Substitutions in a minibinder against a DUF488 domain-containing protein

The target was a DUF488 domain-containing protein from Flavobacteriales.

Target sequence: MKINLKRIYQAKENSDGFRILVDKIYPRGIKKENLDVDLWDKEIAPSDTLRKAFHASDDFETFKTSYWEELSGNPHTADFLQLLQGKEVITLLTASKDVNHCQLPILQEFIEASISKEPS

Starting minibinder: QTLEEALSILIDEAEEQLEDIEDMDNLNPDEEVLDKAFYLIDQTYDQVKQGQVTKQQAKQKLQGIAQMLKAAQSDDPRIKYIIRLIELVIQV

The predicted pose of the binder on its target:
Amino acid sequence: MKINLKRIYQAKENSDGFRILVDKIYPRGIKKENLDVDLWDKEIAPSDTLRKAFHASDDFETFKTSYWEELSGNPHTADFLQLLQGKEVITLLTASKDVNHCQLPILQEFIEASISKEPS
Amino acid sequence: QTLEEALSILIDEAEEQLEDIEDMDNLNPDEEVLDKAFYLIDQTYDQVKQGQVTKQQAKQKLQGIAQMLKAAQSDDPRIKYIIRLIELVIQV
């Protein structure tokens, strides 16, 4: 499985595969008819409390640890991982300005760790 | 200090003016123009970040966005605020 990280505001490419928006808040500036995603999974995104704490502190290490704990304790996580089964390419999307300083690289690492541990 | 940094701040401020809108399908006219302005500002930021436009070209795009907002002739404080921020960014 290949996992890409992109901003929702970047153009869709055929190489994106299955496109998943991982934000709790709807992306501003995009009308619903133009939201070109296969899935909007609000429940896998960081909680509002954690997002606000990270925005205030800019402490990526604490954010990563806390988000990993949220993913691990989230009953939706198993359904999310099951949905990814059989996908060759996925693209994780966010409205965040910096895809490398947000939830996406953490979620990518979590998916990769979970797939390596439980091969079908 | 850079145009890219100023645009990054402008995007944050524009998004904050839209943060409390819950129903994106039923925007009033002021909210519609703000939402469009946010999109155009974000596109300008991406073009600058990717080296696709010069500083002068980016400022021309920002001037166009400010003109679009002014053409609404709105008393909405959110619109007035974003116009002033755009004008400050153009000075960078």

Nothing was measured in the laboratory, so every structure and every effect described here is a computational prediction.

The first variant carried Tyr39Val in the binder's second helix, where the tyrosine had packed against target Gly29. Predicted binding affinity improved, and this became the working design. The valine only grazed Gly29, while binder Glu19 gained contacts with target Ile25 and Arg51, and binder Asp25 lost its salt bridge to target Lys32. The smaller side chain may have let the binder settle differently against the target's loop.

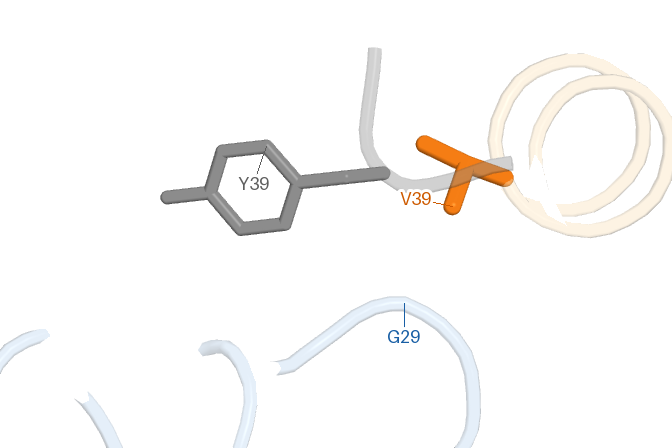
Tyr39Val beside target Gly29, with the old side chain in gray, the new one in orange and target residues in blue. The close-ups each come from a single predicted structure, whose polar contacts are dashed; the discussion ignores those that don't recur across predictions.

Glu16Arg and Asp35Lys were built together on the working design. Glu16, in the first helix, had brushed target Lys52, and Asp35, in the second, had hydrogen-bonded to the backbone of target Gly29. The variant was predicted to be a far weaker binder, and no reliable complex emerged. Two charge reversals facing a surface rich in lysine and arginine probably caused repulsion, though their effects could not be separated.

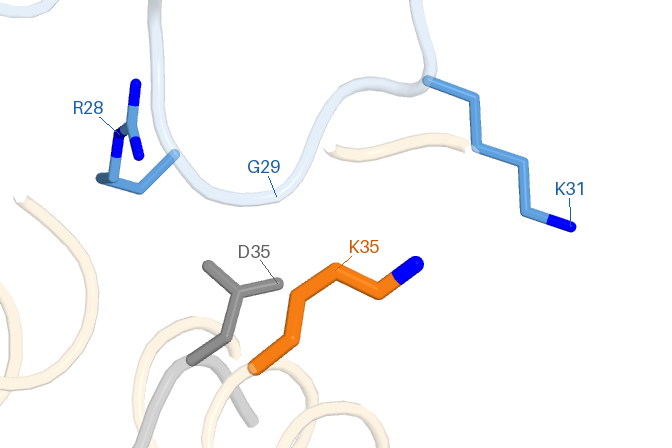
Asp35Lys near target Arg28, Gly29 and Lys31.

Glu19Phe replaced a binder loop residue that lay against target Ile25 and formed salt bridges with target Arg51 and Lys52. Modelled engagement of the target waned. The phenylalanine packed on Ile25 and Arg51, but this apparently did not make up for the lost charge pairing.

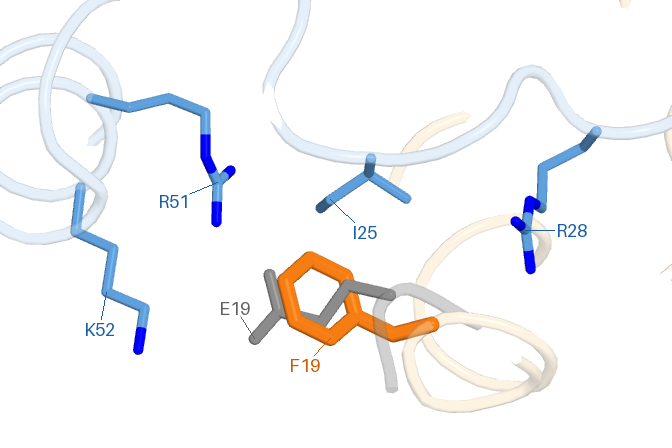
Glu19Phe among target Ile25, Arg28, Arg51 and Lys52.

Leu18Met and Asp25Glu were paired in the binder's loop. Leu18 had packed on target Arg28 and hydrogen-bonded to it through the backbone, while Asp25 had touched target Lys31 and Lys32 and hydrogen-bonded to the latter's backbone. Computed affinity declined. The methionine kept both Arg28 contacts, but the glutamate retained only packing on Lys32. The longer acid may have fitted less well, although the methionine could also have contributed.

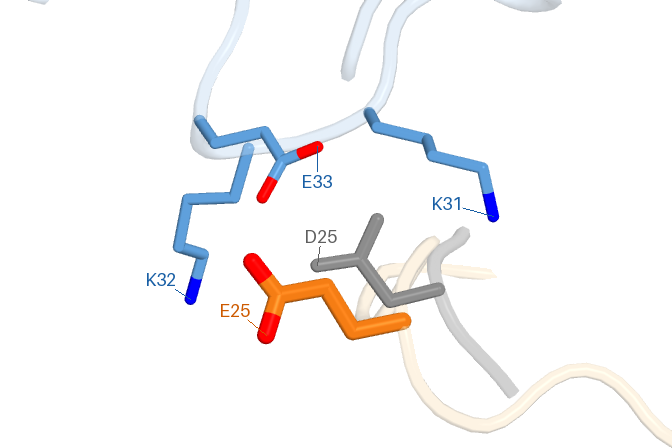
Asp25Glu near target Lys31, Lys32 and Glu33.

Glu19Gly removed the side chain that met target Ile25, Arg51 and Lys52. Compared with the working design, this was predicted to be a much weaker binder. The glycine barely reached target Ile25 and Arg28, and binder Ser8 lost a hydrogen bond to target Lys97. Phenylalanine had at least preserved packing, whereas glycine gave up both packing and charge and probably loosened the loop.

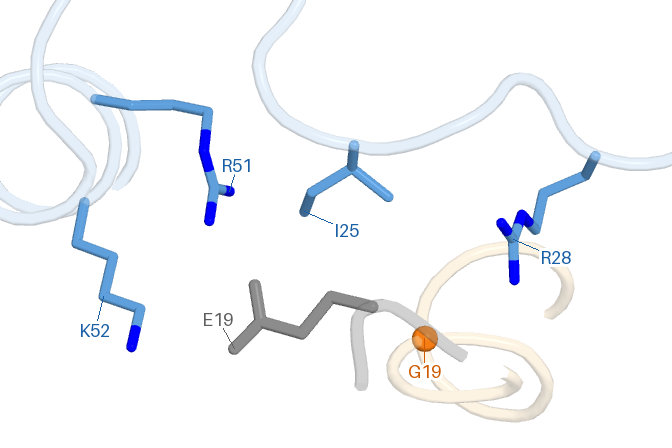
Glu19Gly with target Ile25, Arg28, Arg51 and Lys52.

Asp42Asn neutralized a residue in the binder's second helix that formed a salt bridge with target Arg7. Predicted engagement intensified, and the substitution joined Val39 in the working design. The asparagine hydrogen-bonded to Arg7 and packed on target Tyr9. Elsewhere, binder Asp35 gained a salt bridge with target Arg28, and binder Glu19 lost its Ile25 and Arg51 contacts. An amide of the same size evidently satisfied the arginine, and may have sat more comfortably beside the tyrosine ring than a charge did.

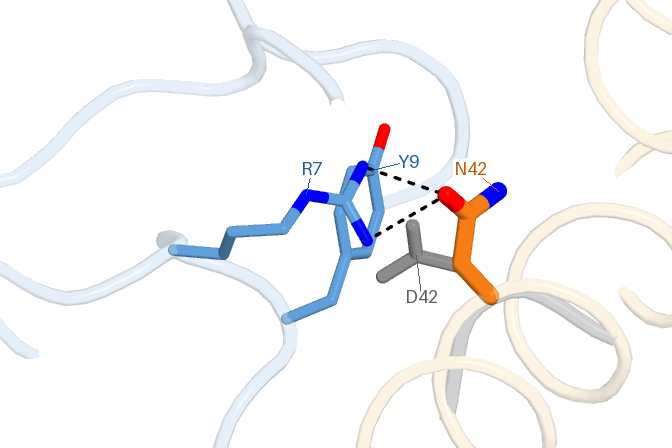
Asp42Asn with target Arg7 and Tyr9, the old binder laid onto the new pose.

Tyr45Arg changed a residue farther along that helix, whose ring rested on target Lys97. Predicted affinity fell steeply, and the binder could not be placed with confidence. The likely cause was the exchange of an aromatic packing surface for a positive charge close to target Lys97 and Arg7.

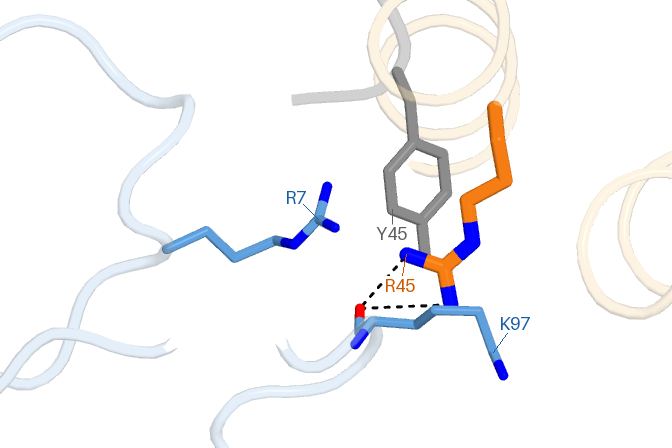
Tyr45Arg near target Arg7 and Lys97.

Tyr45Phe removed only the hydroxyl from the same ring on target Lys97. The variant was predicted to be neither stronger nor weaker, and the working design kept its tyrosine. Phenylalanine still packed on Lys97, suggesting that the ring supplied the useful contact and the hydroxyl added little.

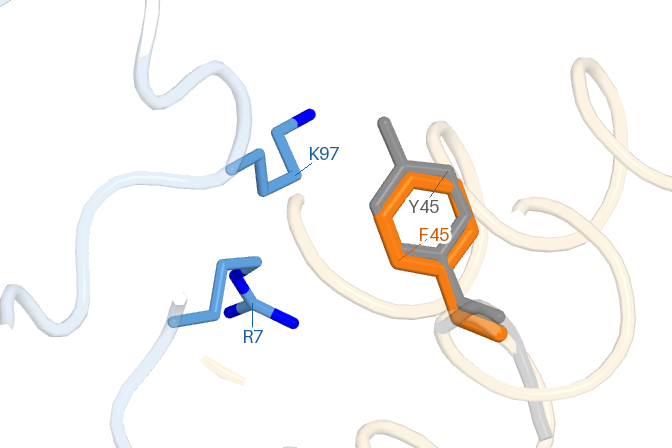
Tyr45Phe near target Arg7 and Lys97.

Ile11Val and Asn42Val came together. Ile11, in the binder's first helix, had packed on target Lys97, and Asn42 had contacted target Arg7 and Tyr9. Computed engagement dropped sharply, leaving no dependable pose. A valine side chain could not hydrogen-bond to Arg7 from position 42, and it shortened the reach of position 11 toward Lys97. Either change, or both, might have been responsible.

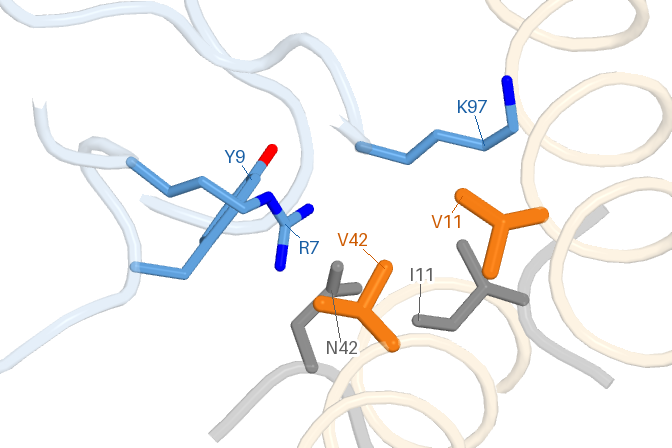
Asn42Val and Ile11Val with target Arg7, Tyr9 and Lys97.

Leu18Phe and Phe38Met altered two binder residues, in the loop and the second helix respectively, that both packed on target Arg28. Predicted affinity declined greatly. Both new side chains still touched Arg28, but binder Asp35 lost its salt bridge to it, and binder Glu32 lost one to target Lys31. Reshaping the packing around the arginine may have disturbed these pairings, though neither substitution could be singled out.

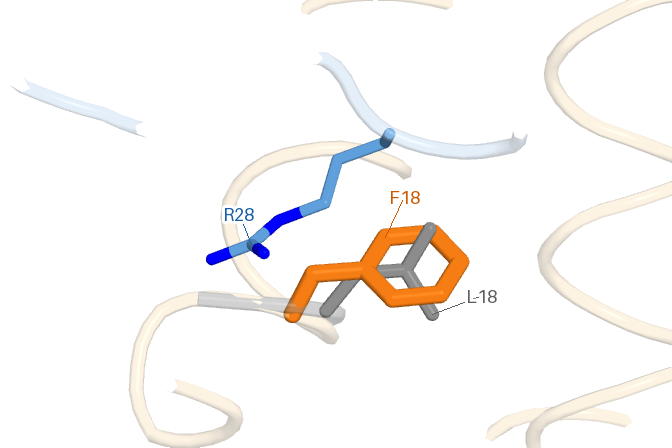
Leu18Phe beside target Arg28, the old binder laid onto the new pose.

Asn42Pro put proline in place of the amide that hydrogen-bonded to target Arg7 and lay against target Tyr9. It was predicted to bind far more weakly than the working design, with no trustworthy placement on the target. Like valine, proline offered no side-chain partner for Arg7, and its lack of a backbone NH probably disrupted the helix too.

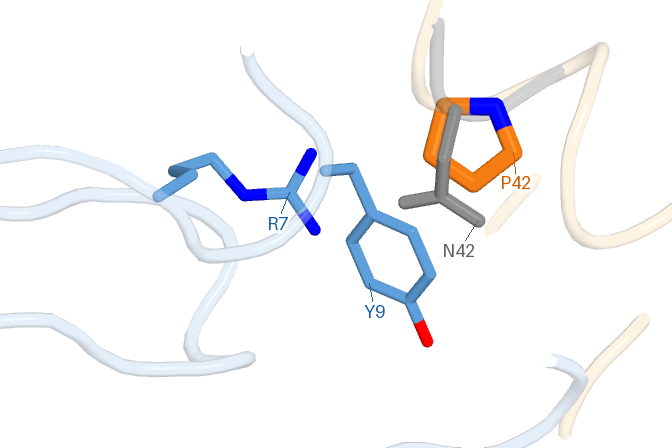
Asn42Pro with target Arg7 and Tyr9, the variant laid onto the earlier design's pose.

Asp25Ile and Asp35Asn removed two of the binder's negative charges. Asp25 had formed a salt bridge with target Lys32, while Asp35 had formed one with target Arg28 and packed on target Gly29. Modelled engagement grew stronger, and both substitutions entered the working design. Binder Ile25 made no lasting target contact, whereas Asn35 packed on Gly29 and hydrogen-bonded to its backbone. Binder Glu15 now lay against Arg28 and binder Ile21 against target Gly29 and Lys31, while binder Leu18 and Ile21 lost their backbone hydrogen bonds to Arg28. The binder's loop seemed to have found a better fit, but the gain could not be assigned to either substitution alone.

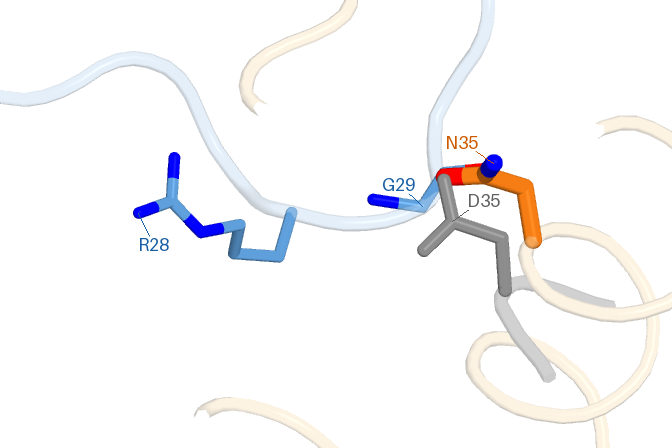
Asp35Asn beside target Arg28 and Gly29.

Glu15Asp shortened the acid in the binder's first helix that packed on target Arg28. Expected affinity decreased. The aspartate kept that packing and even formed a salt bridge with Arg28, but binder Ile21 lost target Gly29 and Lys31, and binder Glu22 lost target Trp40. Pairing through a shorter side chain may have shifted the loop, at a cost that the new bridge and some fresh packing elsewhere did not repay.

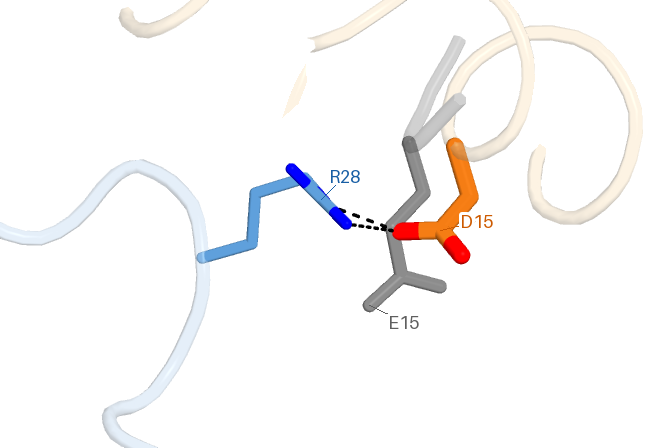
Glu15Asp beside target Arg28.

Leu18Tyr, made alone on the working design, enlarged the loop residue that packed on target Arg28. The result was predicted to be a far weaker binder. The tyrosine scarcely touched Arg28, binder Ile21 came away from target Gly29 and Lys31, and binder Glu22 left target Tyr26. The ring probably did not fit the leucine's space, in keeping with the earlier variant containing Phe18.

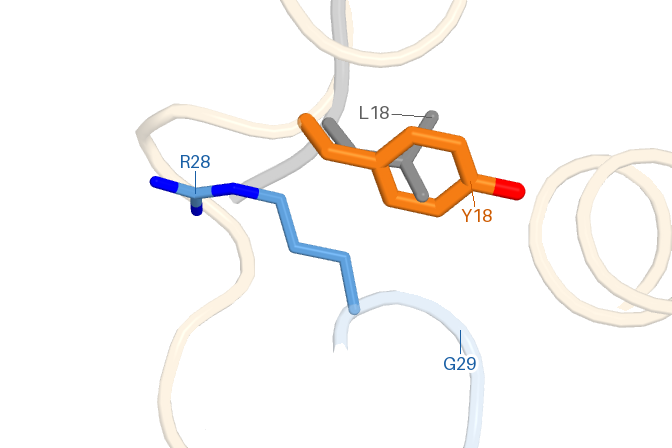
Leu18Tyr near target Arg28 and Gly29.

Phe38Tyr added a hydroxyl to the binder ring that packed on target Tyr9 and Arg28. Predicted engagement persisted essentially unchanged, and the substitution was not kept. The tyrosine made the same packing contacts, although binder Asn35 lost its hydrogen bond to target Gly29. The site appeared to accept either ring.

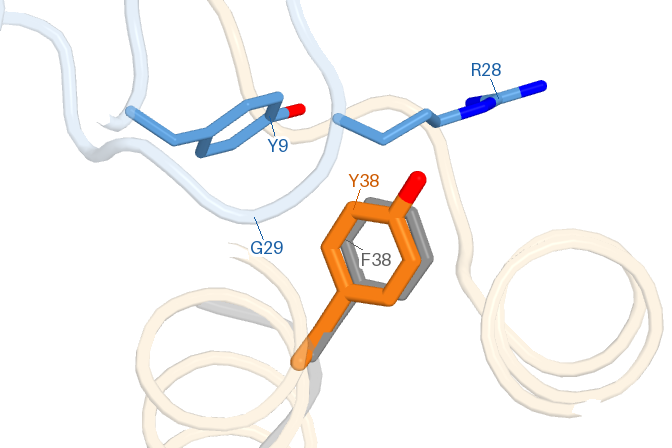
Phe38Tyr with target Tyr9, Arg28 and Gly29.

Val53Ile enlarged a residue in the loop after the binder's second helix that had no consistent contact with the target. Computed affinity held steady, and the valine stayed. The isoleucine likewise made no stable contact, which probably explained the lack of effect.

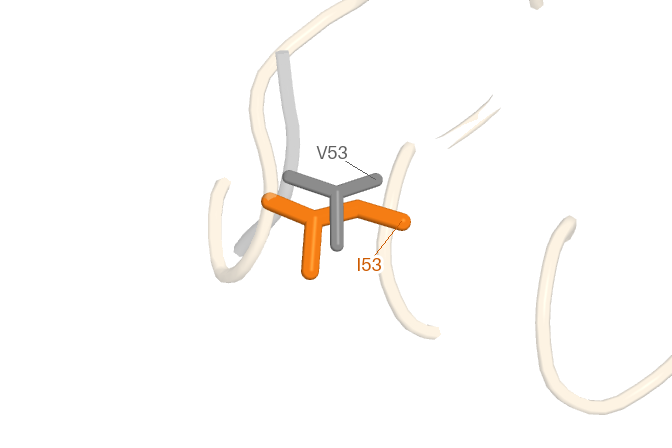
Val53Ile, with no target residue close enough to be drawn.

Lys49Arg changed a residue in the binder's second helix that hydrogen-bonded to the backbone of target Lys97 and formed a salt bridge with target Asp98. It was predicted to bind about as well as the working design, which retained lysine. Arginine reproduced both contacts, although the hydrogen bond from binder Asn35 to target Gly29 was again lost. Either long, basic side chain seemed to suit this acidic spot.

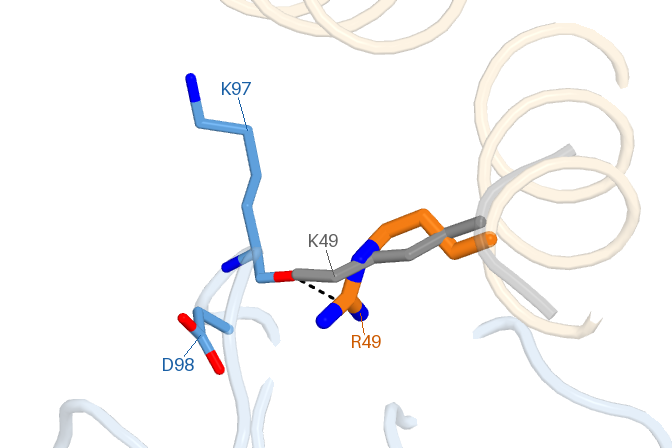
Lys49Arg with target Lys97 and Asp98.

Asp46Asn neutralized a second-helix residue that packed on target Arg7 and Gln10 and formed a salt bridge with Arg7. Predicted engagement weakened. The asparagine hydrogen-bonded to Arg7 and still touched Gln10, but binder Tyr45 lost its packing on Arg7, and binder Val39 lost target Ile30. With position 42 already neutral, Asp46 may have supplied the remaining charge that held the arginine in place.

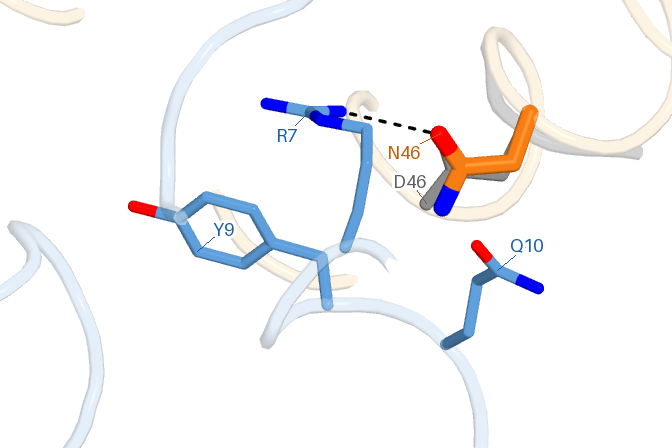
Asp46Asn with target Arg7, Tyr9 and Gln10.

Leu18Arg and Asp20Tyr were combined in the binder's loop, where Leu18 had packed on target Arg28 and Asp20 had lightly touched target Tyr26 and Arg28. Modelled affinity declined sharply. The tyrosine packed on target Ile25 and Arg28, but the new arginine sat close to the like charge of Arg28. Binder Glu15 gained a salt bridge to Arg28, while binder Ile21 and Val39 lost contacts with the same target loop. Repulsion was a plausible cause, though the tyrosine's share was unknown.

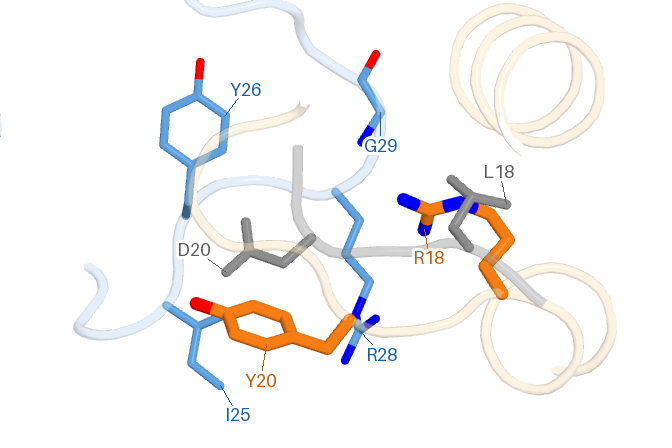
Asp20Tyr and Leu18Arg with target Ile25, Tyr26, Arg28 and Gly29.

The best design overall carried Asp25Ile, Asp35Asn, Tyr39Val and Asp42Asn. It was predicted to bind far better than the starting minibinder, and its interface was modelled with confidence.

Final sequence: QTLEEALSILIDEAEEQLEDIEDMINLNPDEEVLNKAFVLINQTYDQVKQGQVTKQQAKQKLQGIAQMLKAAQSDDPRIKYIIRLIELVIQV

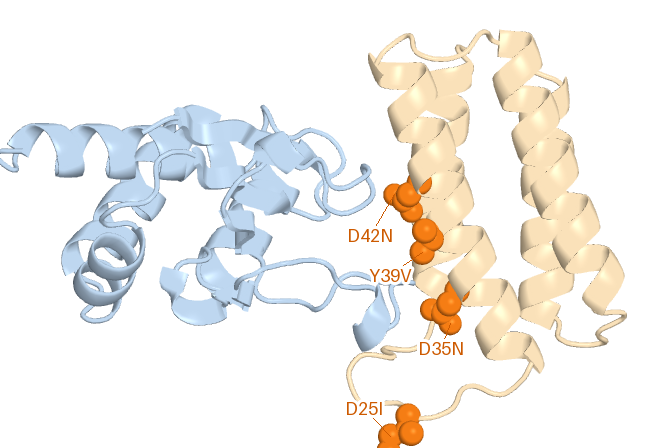
The whole final complex, with the target in pale blue, the binder in pale orange and side chains that differ from the start as orange spheres.

The predictions favored a binder that met this largely basic surface with close packing, neutral amides and selected acids. At target Arg7, they favored asparagine at binder position 42 alongside aspartate at 46. Target Lys97 was held by binder Ser8, Ile11, Asp12 and an aromatic ring at 45, either tyrosine or phenylalanine. Lysine or arginine at binder position 49 paired with target Asp98.

Around the target loop from Tyr26 to Lys31, the preferred binder had glutamate at 15, leucine at 18 and phenylalanine or tyrosine at 38, all packed on Arg28. It also had the small valine at 39 and asparagine at 35 against Gly29, the latter tested only together with isoleucine at 25. Binder Ile21, Glu22 and Glu32 completed the contacts with this loop. Glutamate was preferred at 19 when tested, although it was not among the final interface contacts.

The predictions disfavored new positive charges facing the target's arginines and lysines, a large ring at binder position 18, glycine at 19 and proline at 42. Salt bridges alone were a poor guide, since the favored design gave some up, and variants that gained one while losing loop packing were predicted to bind more weakly.